# Side-chain swaps in a nanobody against a carrier domain-containing protein

The target is a carrier domain-containing protein: MRDRIKDIVFQALKELNAELEINIFDELSENTAIYENLESINLLDLIVEIEDLLQKEFGKYIQIADENSMNVEQTIFKTIASTIDGILEKVS

The starting nanobody, numbered sequentially rather than by an antibody scheme: QVQLVESGGGLVQVGGSLRLSCVVSGSVTRLLYVGWYRQAPGKRREMVADIRHSGKINYAGSVKGRFTISRDNAKKTSYLQMNNVKPEDTGVYYCRLLQFGNYWGQGTQVTVSS

Backbone model:
Amino acid sequence: MRDRIKDIVFQALKELNAELEINIFDELSENTAIYENLESINLLDLIVEIEDLLQKEFGKYIQIADENSMNVEQTIFKTIASTIDGILEKVS
Amino acid sequence: QVQLVESGGGLVQVGGSLRLSCVVSGSVTRLLYVGWYRQAPGKRREMVADIRHSGKINYAGSVKGRFTISRDNAKKTSYLQMNNVKPEDTGVYYCRLLQFGNYWGQGTQVTVSS
């Protein structure tokens, strides 16, 4: 389960990297910072891409966006690792 | 403060066309992300089409080539043009706005009859 979610998060970041023509996410690891490296509107697009890929993988819509997504203290999107773990909690 | 109202749903025959509208009101100056989702009876909600802030448009495979999503920021309105509808398109259609808050409309029923 966690490995499937990791692959989805990596794919979403690579899609975002190409779409925005940025290189922040050229080399990915679980320590890679997400929130501090994205403008708020680009984080929204990342969240929706993740939701889209989750629907394709698991056959159901899983909402990842919530009231805490844009809160620097509470967001799951601080790093790739925290994002994976936050999503794993929502799909379990 | 932000409200989304879908309209344009109804009964449509197989192969026909229908245009859905989602009007956004409240403290929103422009639409960033707009998405259309649907839920058939006894099934989970699924994404149908969306427009990202980047301008990228995505469609579910089951509707690609038949549905077209658009956005008119002057009117704060999104449209979903549904062409060549099929029985599996039956369901409640919801619009979604995601921009520092996650907002859903109340939905509009689309029923495809033979």
């Amino acid at each position: 389960m966690r490995d499937r979610i990791k692959d989805i998060v990596f794919q979403a970041l690579k899609e975002l990297n190409a779409e925005l023509e940025i290189n922040i996410f050229d080399e990915l690891s679980e320590n890679t910072a997400i929130y501090e490296n994205l403008e708020s509107i680009n984080l929204l697009d990342l969240i929706v891409e993740i939701e889209d890929l989750l629907q394709k993988e698991f056959g159901k819509y899983i909402q990842i966006a919530d009231e805490n997504s844009m809160n620097v203290e509470q967001t799951i999107f601080k790093t790739i690792a925290s994002t994976i773990d936050g999503i794993l909690e929502k799909v379990s | 403060q932000v409200q989304l109202v879908e309209s344009g749903g109804g009964l449509v025959q197989v192969g026909g066309s229908l245009r859905l509208s989602c009007v956004v009101s409240g403290s929103v100056t422009r639409l960033l992300y707009v998405g259309w989702y649907r839920q058939a009876p006894g099934k989970r909600r699924e994404m149908v089409a969306d427009i990202r802030h980047s301008g990228k448009i995505n469609y579910a495979g089951s509707v690609k080539g038949r549905f077209t999503i658009s956005r008119d920021n002057a009117k704060k309105t999104s449209y979903l043009q549904m062409n060549n509808v099929k029985p599996e398109d039956t369901g409640v259609y919801y619009c979604r706005l995601l921009q520092f808050g996650n907002y859903w409309g109340q939905g509009t029923q689309v029923t495809v009859s033979s």

All structures and binding effects here are computed predictions, not laboratory measurements.

## Round 1: D50H

Is D50H expected to increase the binder's affinity for the target?

Prediction: Yes, an increase is expected. In CDR2, Asp50 only grazes target Val48, whereas His50 rests against it and hydrogen-bonds to target Asp52. Removing a negative charge beside this acidic helix probably helps too. Elsewhere, binder Arg52 gains a salt bridge to target Glu19 but loses contact with Asp45 and Val48. This variant becomes the current lead.

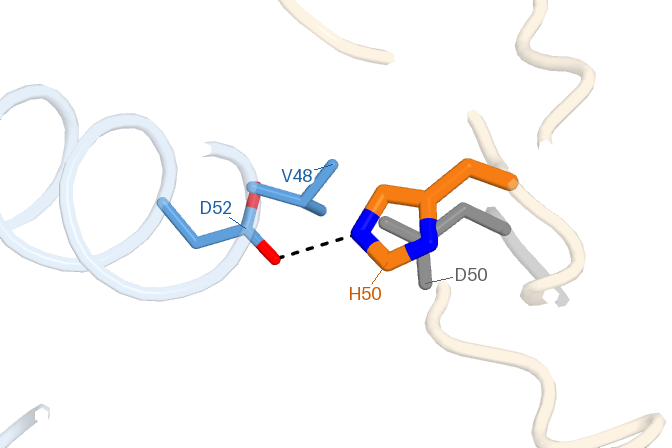
D50H, with the old side chain gray, the new one orange, and target Val48 and Asp52 blue. Each close-up shows one of several predicted models, with close polar atoms joined by dashes; some don't hold up in repeat predictions, and the text doesn't count them.

## Round 2: R96W

If the R96W variant were built, would it beat the current lead at binding?

Prediction: Probably not; it would fall far short. Arg96 in CDR3 forms a salt bridge with target Glu51 and a hydrogen bond with Tyr61. With bulky, uncharged tryptophan, no reliable placement emerges, suggesting that this pairing anchors the binder.

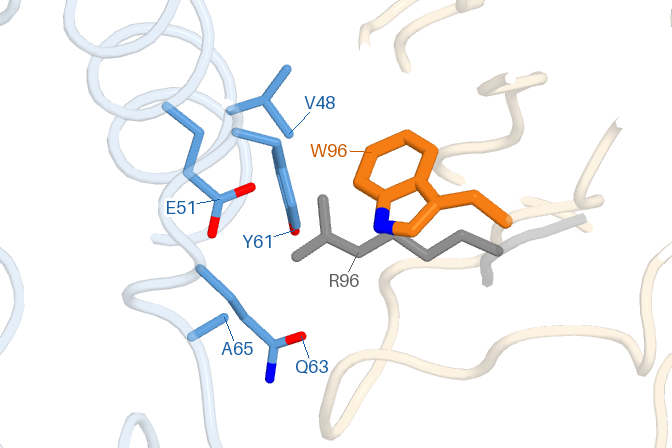
R96W with target Val48, Glu51, Tyr61, Gln63 and Ala65.

## Round 3: L98M

Could you tell me whether L98M makes this a weaker binder?

Prediction: Not weaker, just equivalent. Leucine and methionine at this CDR3 position both nestle against target Leu44 and Ile47, a hydrophobic patch that seems to accept either. Leu98 stays.

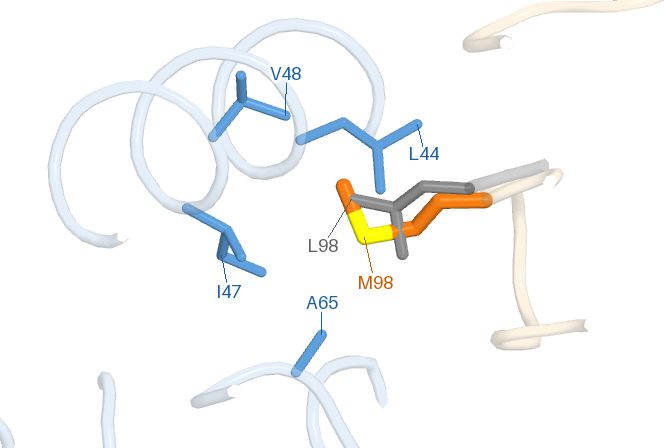
L98M with target Leu44, Ile47, Val48 and Ala65.

## Round 4: L32F/S54N

Would L32F/S54N be a gain or a loss for binding?

Prediction: Neither one. In CDR1, Leu32 touches target Ile41 and Leu44, while Phe32 keeps only Ile41. In CDR2, Ser54 has no lasting contact and Asn54 merely brushes target Glu19. Neither swap is kept.

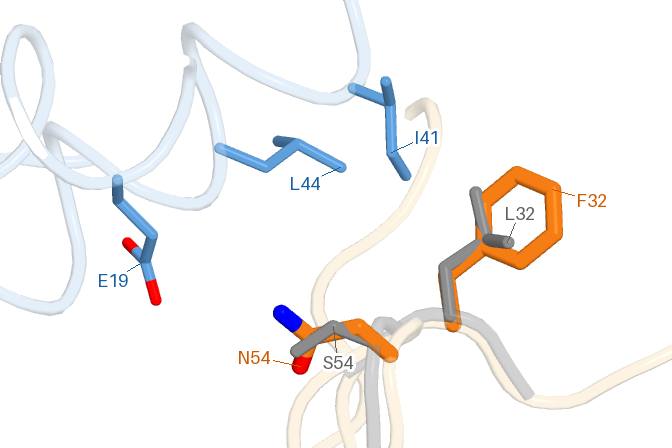
L32F/S54N with target Glu19, Ile41 and Leu44.

## Round 5: R52H/R96Y

Is R52H/R96Y likely to gain or lose affinity?

Prediction: Likely to lose a great deal. The swaps remove the salt bridges from CDR2's Arg52 to target Glu19 and Glu49, and from Arg96 to target Glu51. The binder finds no dependable position. Lost charge pairing is a plausible cause, though the blame cannot be divided.

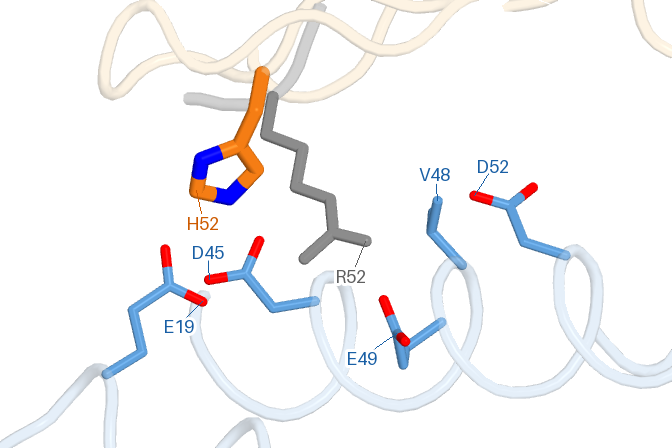
R52H from the variant, laid onto the earlier design's pose, with target Glu19, Asp45, Val48, Glu49 and Asp52.

## Round 6: F100I

Is F100I expected to increase affinity?

Prediction: No; no change is expected. Phe100 in CDR3 skims target Ser40, and Ile100 skims Met70 instead, while binder Leu98 slips off target Ile47. The ring apparently contributes little, and the current lead stands.

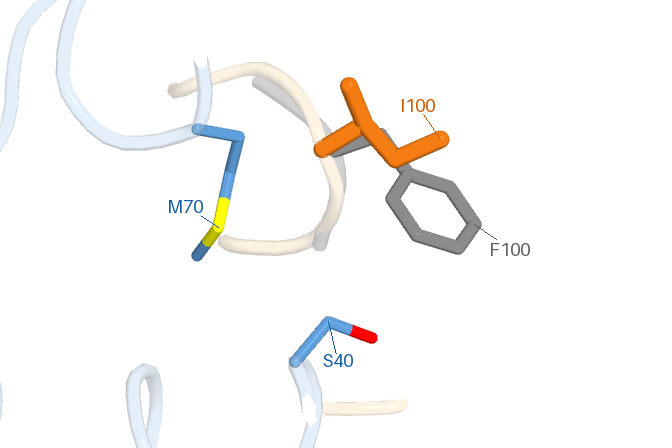
F100I with target Ser40 and Met70.

## Round 7: H53G

Would an H53G variant outdo the current lead?

Prediction: Probably not; they'd be even. His53 in CDR2 leans on target Ile41 and hydrogen-bonds to Asp45, which glycine still reaches through its backbone. Binder Arg52 trades its salt bridge to target Glu19 for one to Asp52. The histidine seems dispensable, but stays.

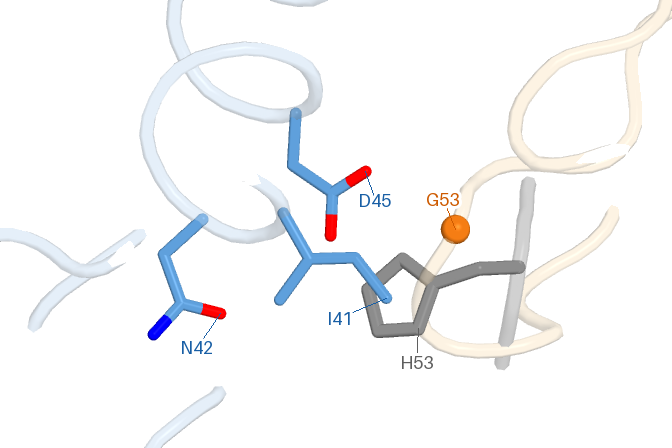
H53G with target Ile41, Asn42 and Asp45.

## Round 8: R52F/H53W

Does R52F/H53W make this a weaker binder?

Prediction: Yes, a much weaker binder. Uncharged rings replace Arg52, which pairs with target Glu19 and Glu49, and His53, which contacts target Ile41 and Asp45. No credible complex results. Lost charge, added bulk or both could be responsible.

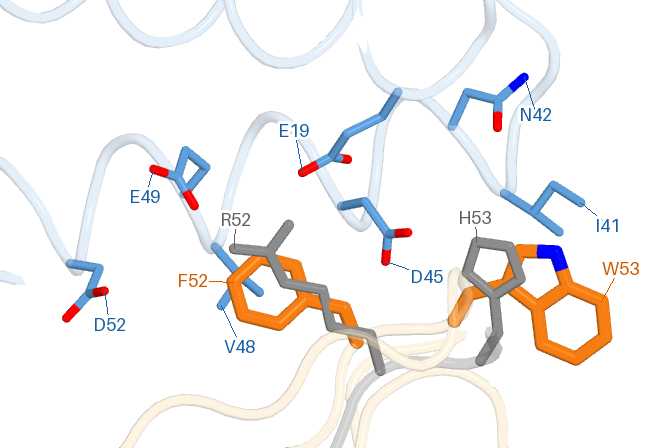
R52F/H53W with target Glu19, Ile41, Asn42, Asp45, Val48, Glu49 and Asp52.

## Round 9: Y33I

Would Y33I be a gain or a loss for binding?

Prediction: A gain. Tyr33 in CDR1 lies against target Val48, while Ile33 engages both Val48 and Leu44. A compact, branched side chain seems to fit this hydrophobic helix face better. Binder Asn102 also picks up target Ala65, and this becomes the current lead.

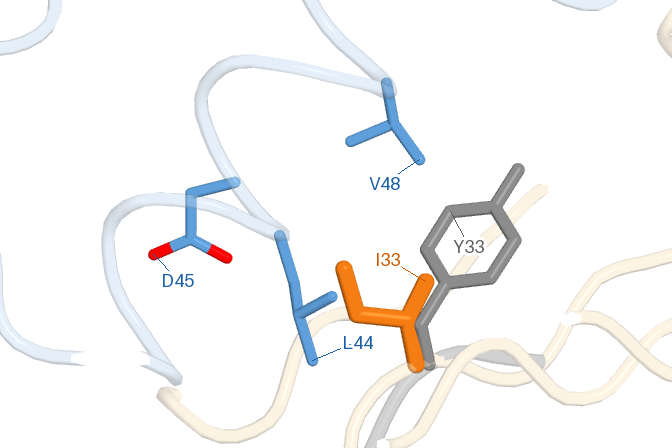
Y33I with target Leu44, Asp45 and Val48.

## Round 10: L32P/Q99A

Is L32P/Q99A likely to gain or lose affinity?

Prediction: Likely to gain affinity. In the current lead, Leu32 contacts target Leu44; Pro32 reaches Ile41 as well and may stiffen CDR1. In CDR3, glutamine and alanine at 99 both only graze Leu44. Neither swap can be credited alone, and both are carried forward.

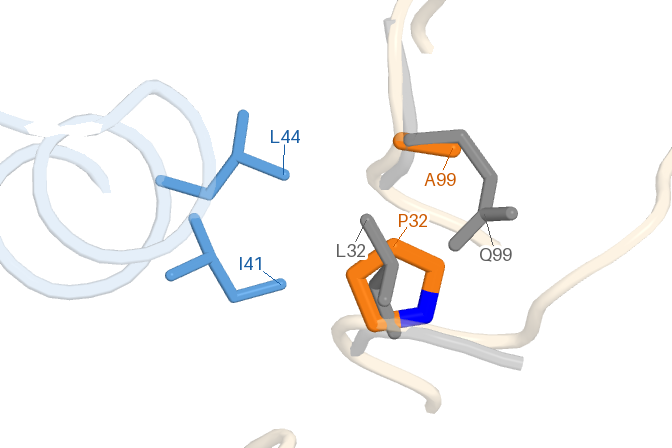
L32P/Q99A with target Ile41 and Leu44.

## Round 11: R30D/L98M

Is R30D/L98M expected to increase affinity?

Prediction: No; no change is expected. Arg30 in CDR1 only brushes target Ile41, so little seems lost when aspartate makes no consistent contact. Met98 keeps target Ile47 and exchanges Leu44 for Val48. Neither swap is adopted.

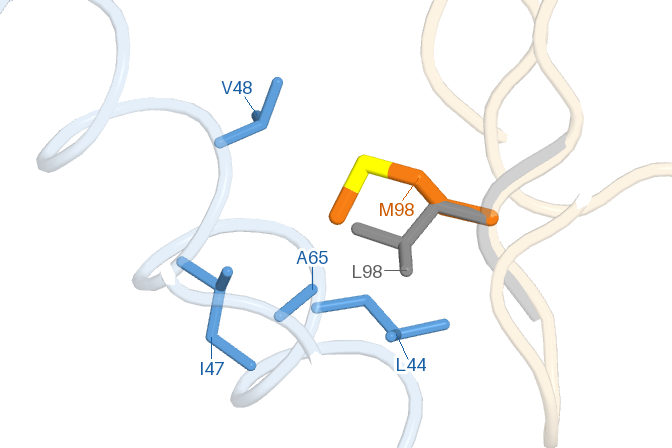
L98M with target Leu44, Ile47, Val48 and Ala65.

## Round 12: L98M

Would L98M alone beat the current lead?

Prediction: Probably not; they'd be even. Methionine again shifts from target Leu44 to Val48 while holding Ile47, one hydrophobic contact for another. This suggests that R30D had little effect in the previous round. Leu98 remains.

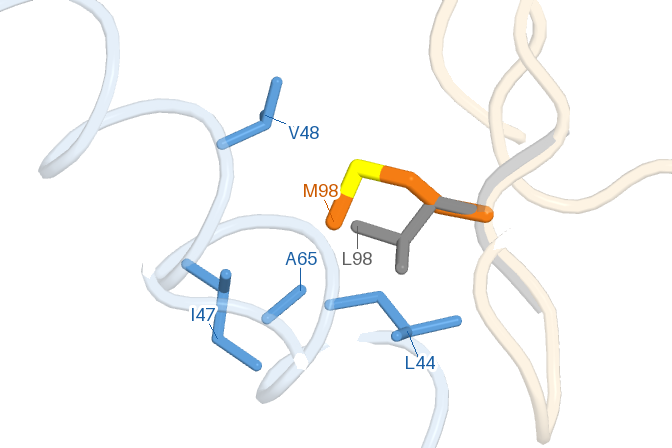
L98M with target Leu44, Ile47, Val48 and Ala65.

## Round 13: R52H/A99L

Might R52H/A99L make this a weaker binder?

Prediction: Yes, far weaker. His52 hydrogen-bonds to target Asp45 but gives up arginine's salt bridges to Glu19 and Glu49. Leu99 remains peripheral, brushing target Leu44 and Met70. The backbone hydrogen bond from binder Arg45 to target Tyr61 also disappears. Losing Arg52 is the likelier cause, though it is not isolated here.

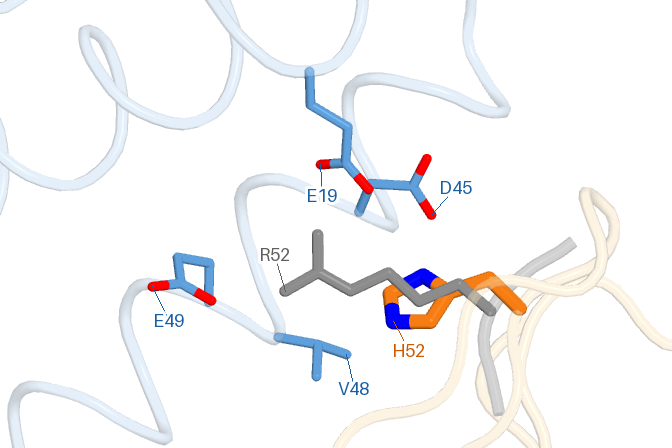
R52H with target Glu19, Asp45, Val48 and Glu49.

## Round 14: I33V

Would I33V be a gain or a loss for binding?

Prediction: Neither one. Valine, also branched, preserves the contacts with target Leu44 and Val48. Binder Arg52 adds a salt bridge to target Asp52, while binder Lys56 loses its own to Glu19. Ile33 is retained.

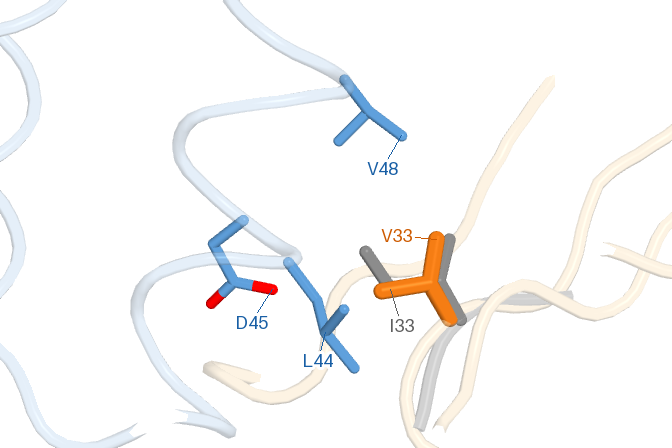
I33V with target Leu44, Asp45 and Val48.

## Round 15: N58W/F100D

Is N58W/F100D likely to gain or lose affinity?

Prediction: Likely to lose affinity. In CDR2, Trp58 presses against target Asp52, which Asn58 hardly reaches. Asp100 largely surrenders the contact Phe100 now makes with target Met70. Negative charge may suit that nonpolar neighbor and this acidic target poorly, but either swap could be responsible.

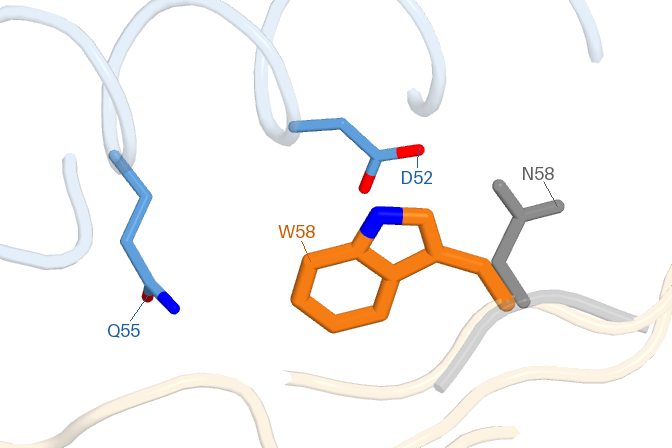
N58W with target Asp52 and Gln55.

## Round 16: K56R

Is K56R expected to increase affinity?

Prediction: No; no change is expected. Lysine and arginine at this CDR2 position both form a salt bridge with target Glu19, and arginine's extra contact there brings no evident benefit. Lys56 stays.

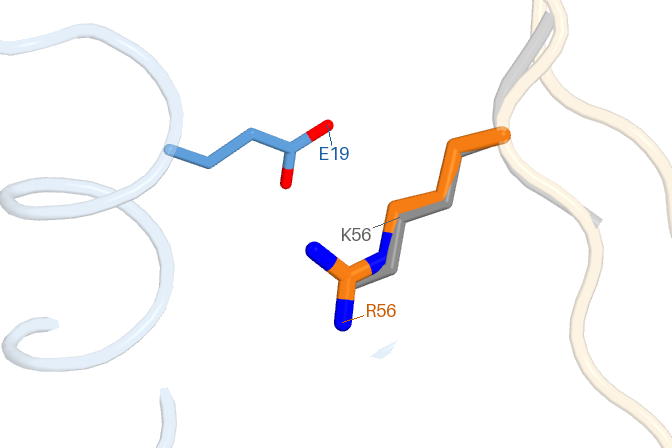
K56R with target Glu19.

## Round 17: F100V

If built, would F100V bind better than the current lead?

Prediction: Probably not; they'd be even. Valine sits against target Met70 as phenylalanine does, so a small hydrophobic group seems sufficient. Phe100 is kept.

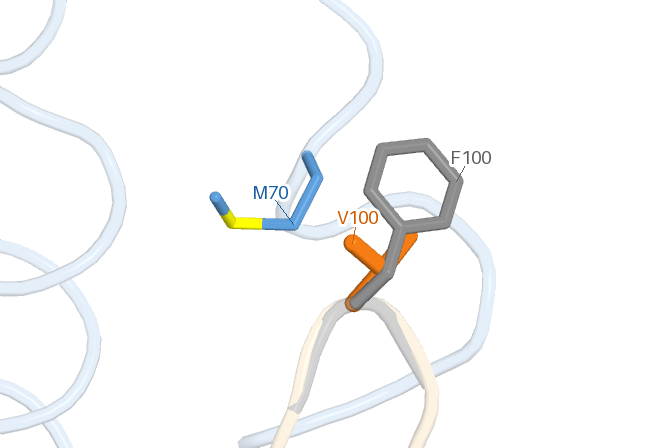
F100V with target Met70.

## Round 18: L98G

Could you tell me whether L98G weakens binding?

Prediction: Yes, greatly. Glycine has no side chain to cover target Leu44 and Ile47 as leucine does, and the binder cannot be placed with confidence. Since methionine is tolerated, hydrophobic bulk appears necessary, though glycine may also loosen CDR3.

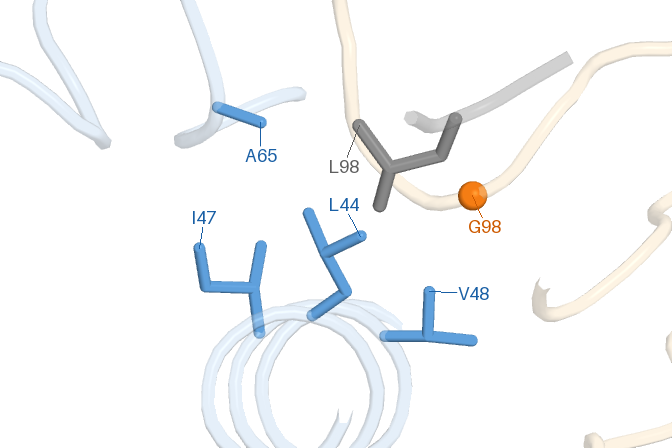
L98G with target Leu44, Ile47, Val48 and Ala65.

## Round 19: R52Q

Would R52Q be a gain or a loss for binding?

Prediction: A large loss. Gln52 touches target Asp45 and Val48 and hydrogen-bonds to Glu49, but cannot reproduce arginine's salt bridges to Glu19 and Glu49. Binder Lys56 shifts from target Glu19 to Glu15, and binder Arg45 loses its backbone bond to target Tyr61. This lone swap suggests that position 52 needs a long, positive side chain, consistent with every other replacement there.

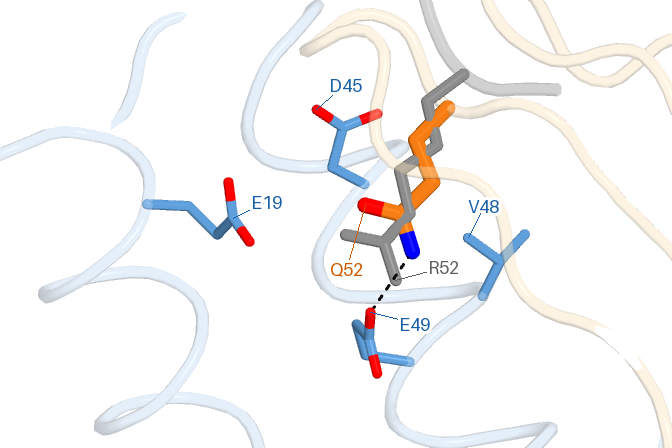
R52Q with target Glu19, Asp45, Val48 and Glu49.

## The resulting design

The best design carries L32P/Y33I/D50H/Q99A. It is predicted to bind far better than the starting nanobody, with moderate confidence in the modelled interface.

Its sequence: QVQLVESGGGLVQVGGSLRLSCVVSGSVTRLPIVGWYRQAPGKRREMVAHIRHSGKINYAGSVKGRFTISRDNAKKTSYLQMNNVKPEDTGVYYCRLLAFGNYWGQGTQVTVSS

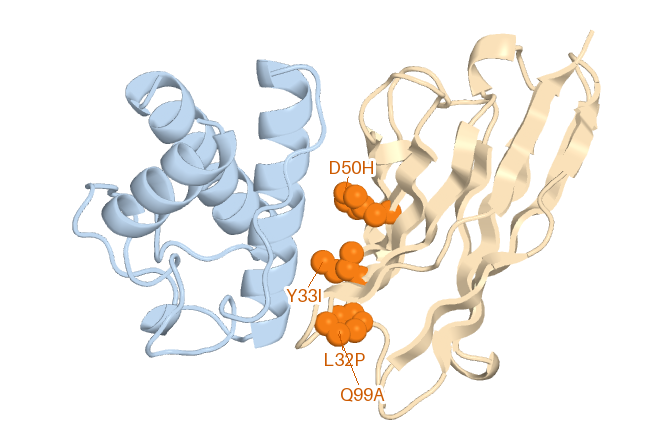
The whole final complex, with the target pale blue, the binder pale orange and side chains that differ from the start as orange spheres.

## What does this target want from a binder?

The predictions favor positive charge facing the target's acidic helices: binder Arg52 against Glu19 and Glu49, and Arg96 against Glu51. Lysine or arginine serves at binder position 56, and histidine is preferred to aspartate at 50, beside target Asp52.

They also favor hydrophobic cover for target Ile41, Leu44, Ile47 and Val48, with leucine or methionine at binder position 98 and isoleucine or valine at 33. Pro32 and Ala99 are supported only as a pair. Position 100 accepts phenylalanine, isoleucine or valine.

Binder Tyr37, Arg45, Asn102 and Trp104 hold the target loop around Tyr61 and Gln63 in the model, but no swap tests them.

The predictions argue against replacing Arg52 or Arg96 with uncharged residues, stripping the side chain from position 98, or combining Trp58 with Asp100.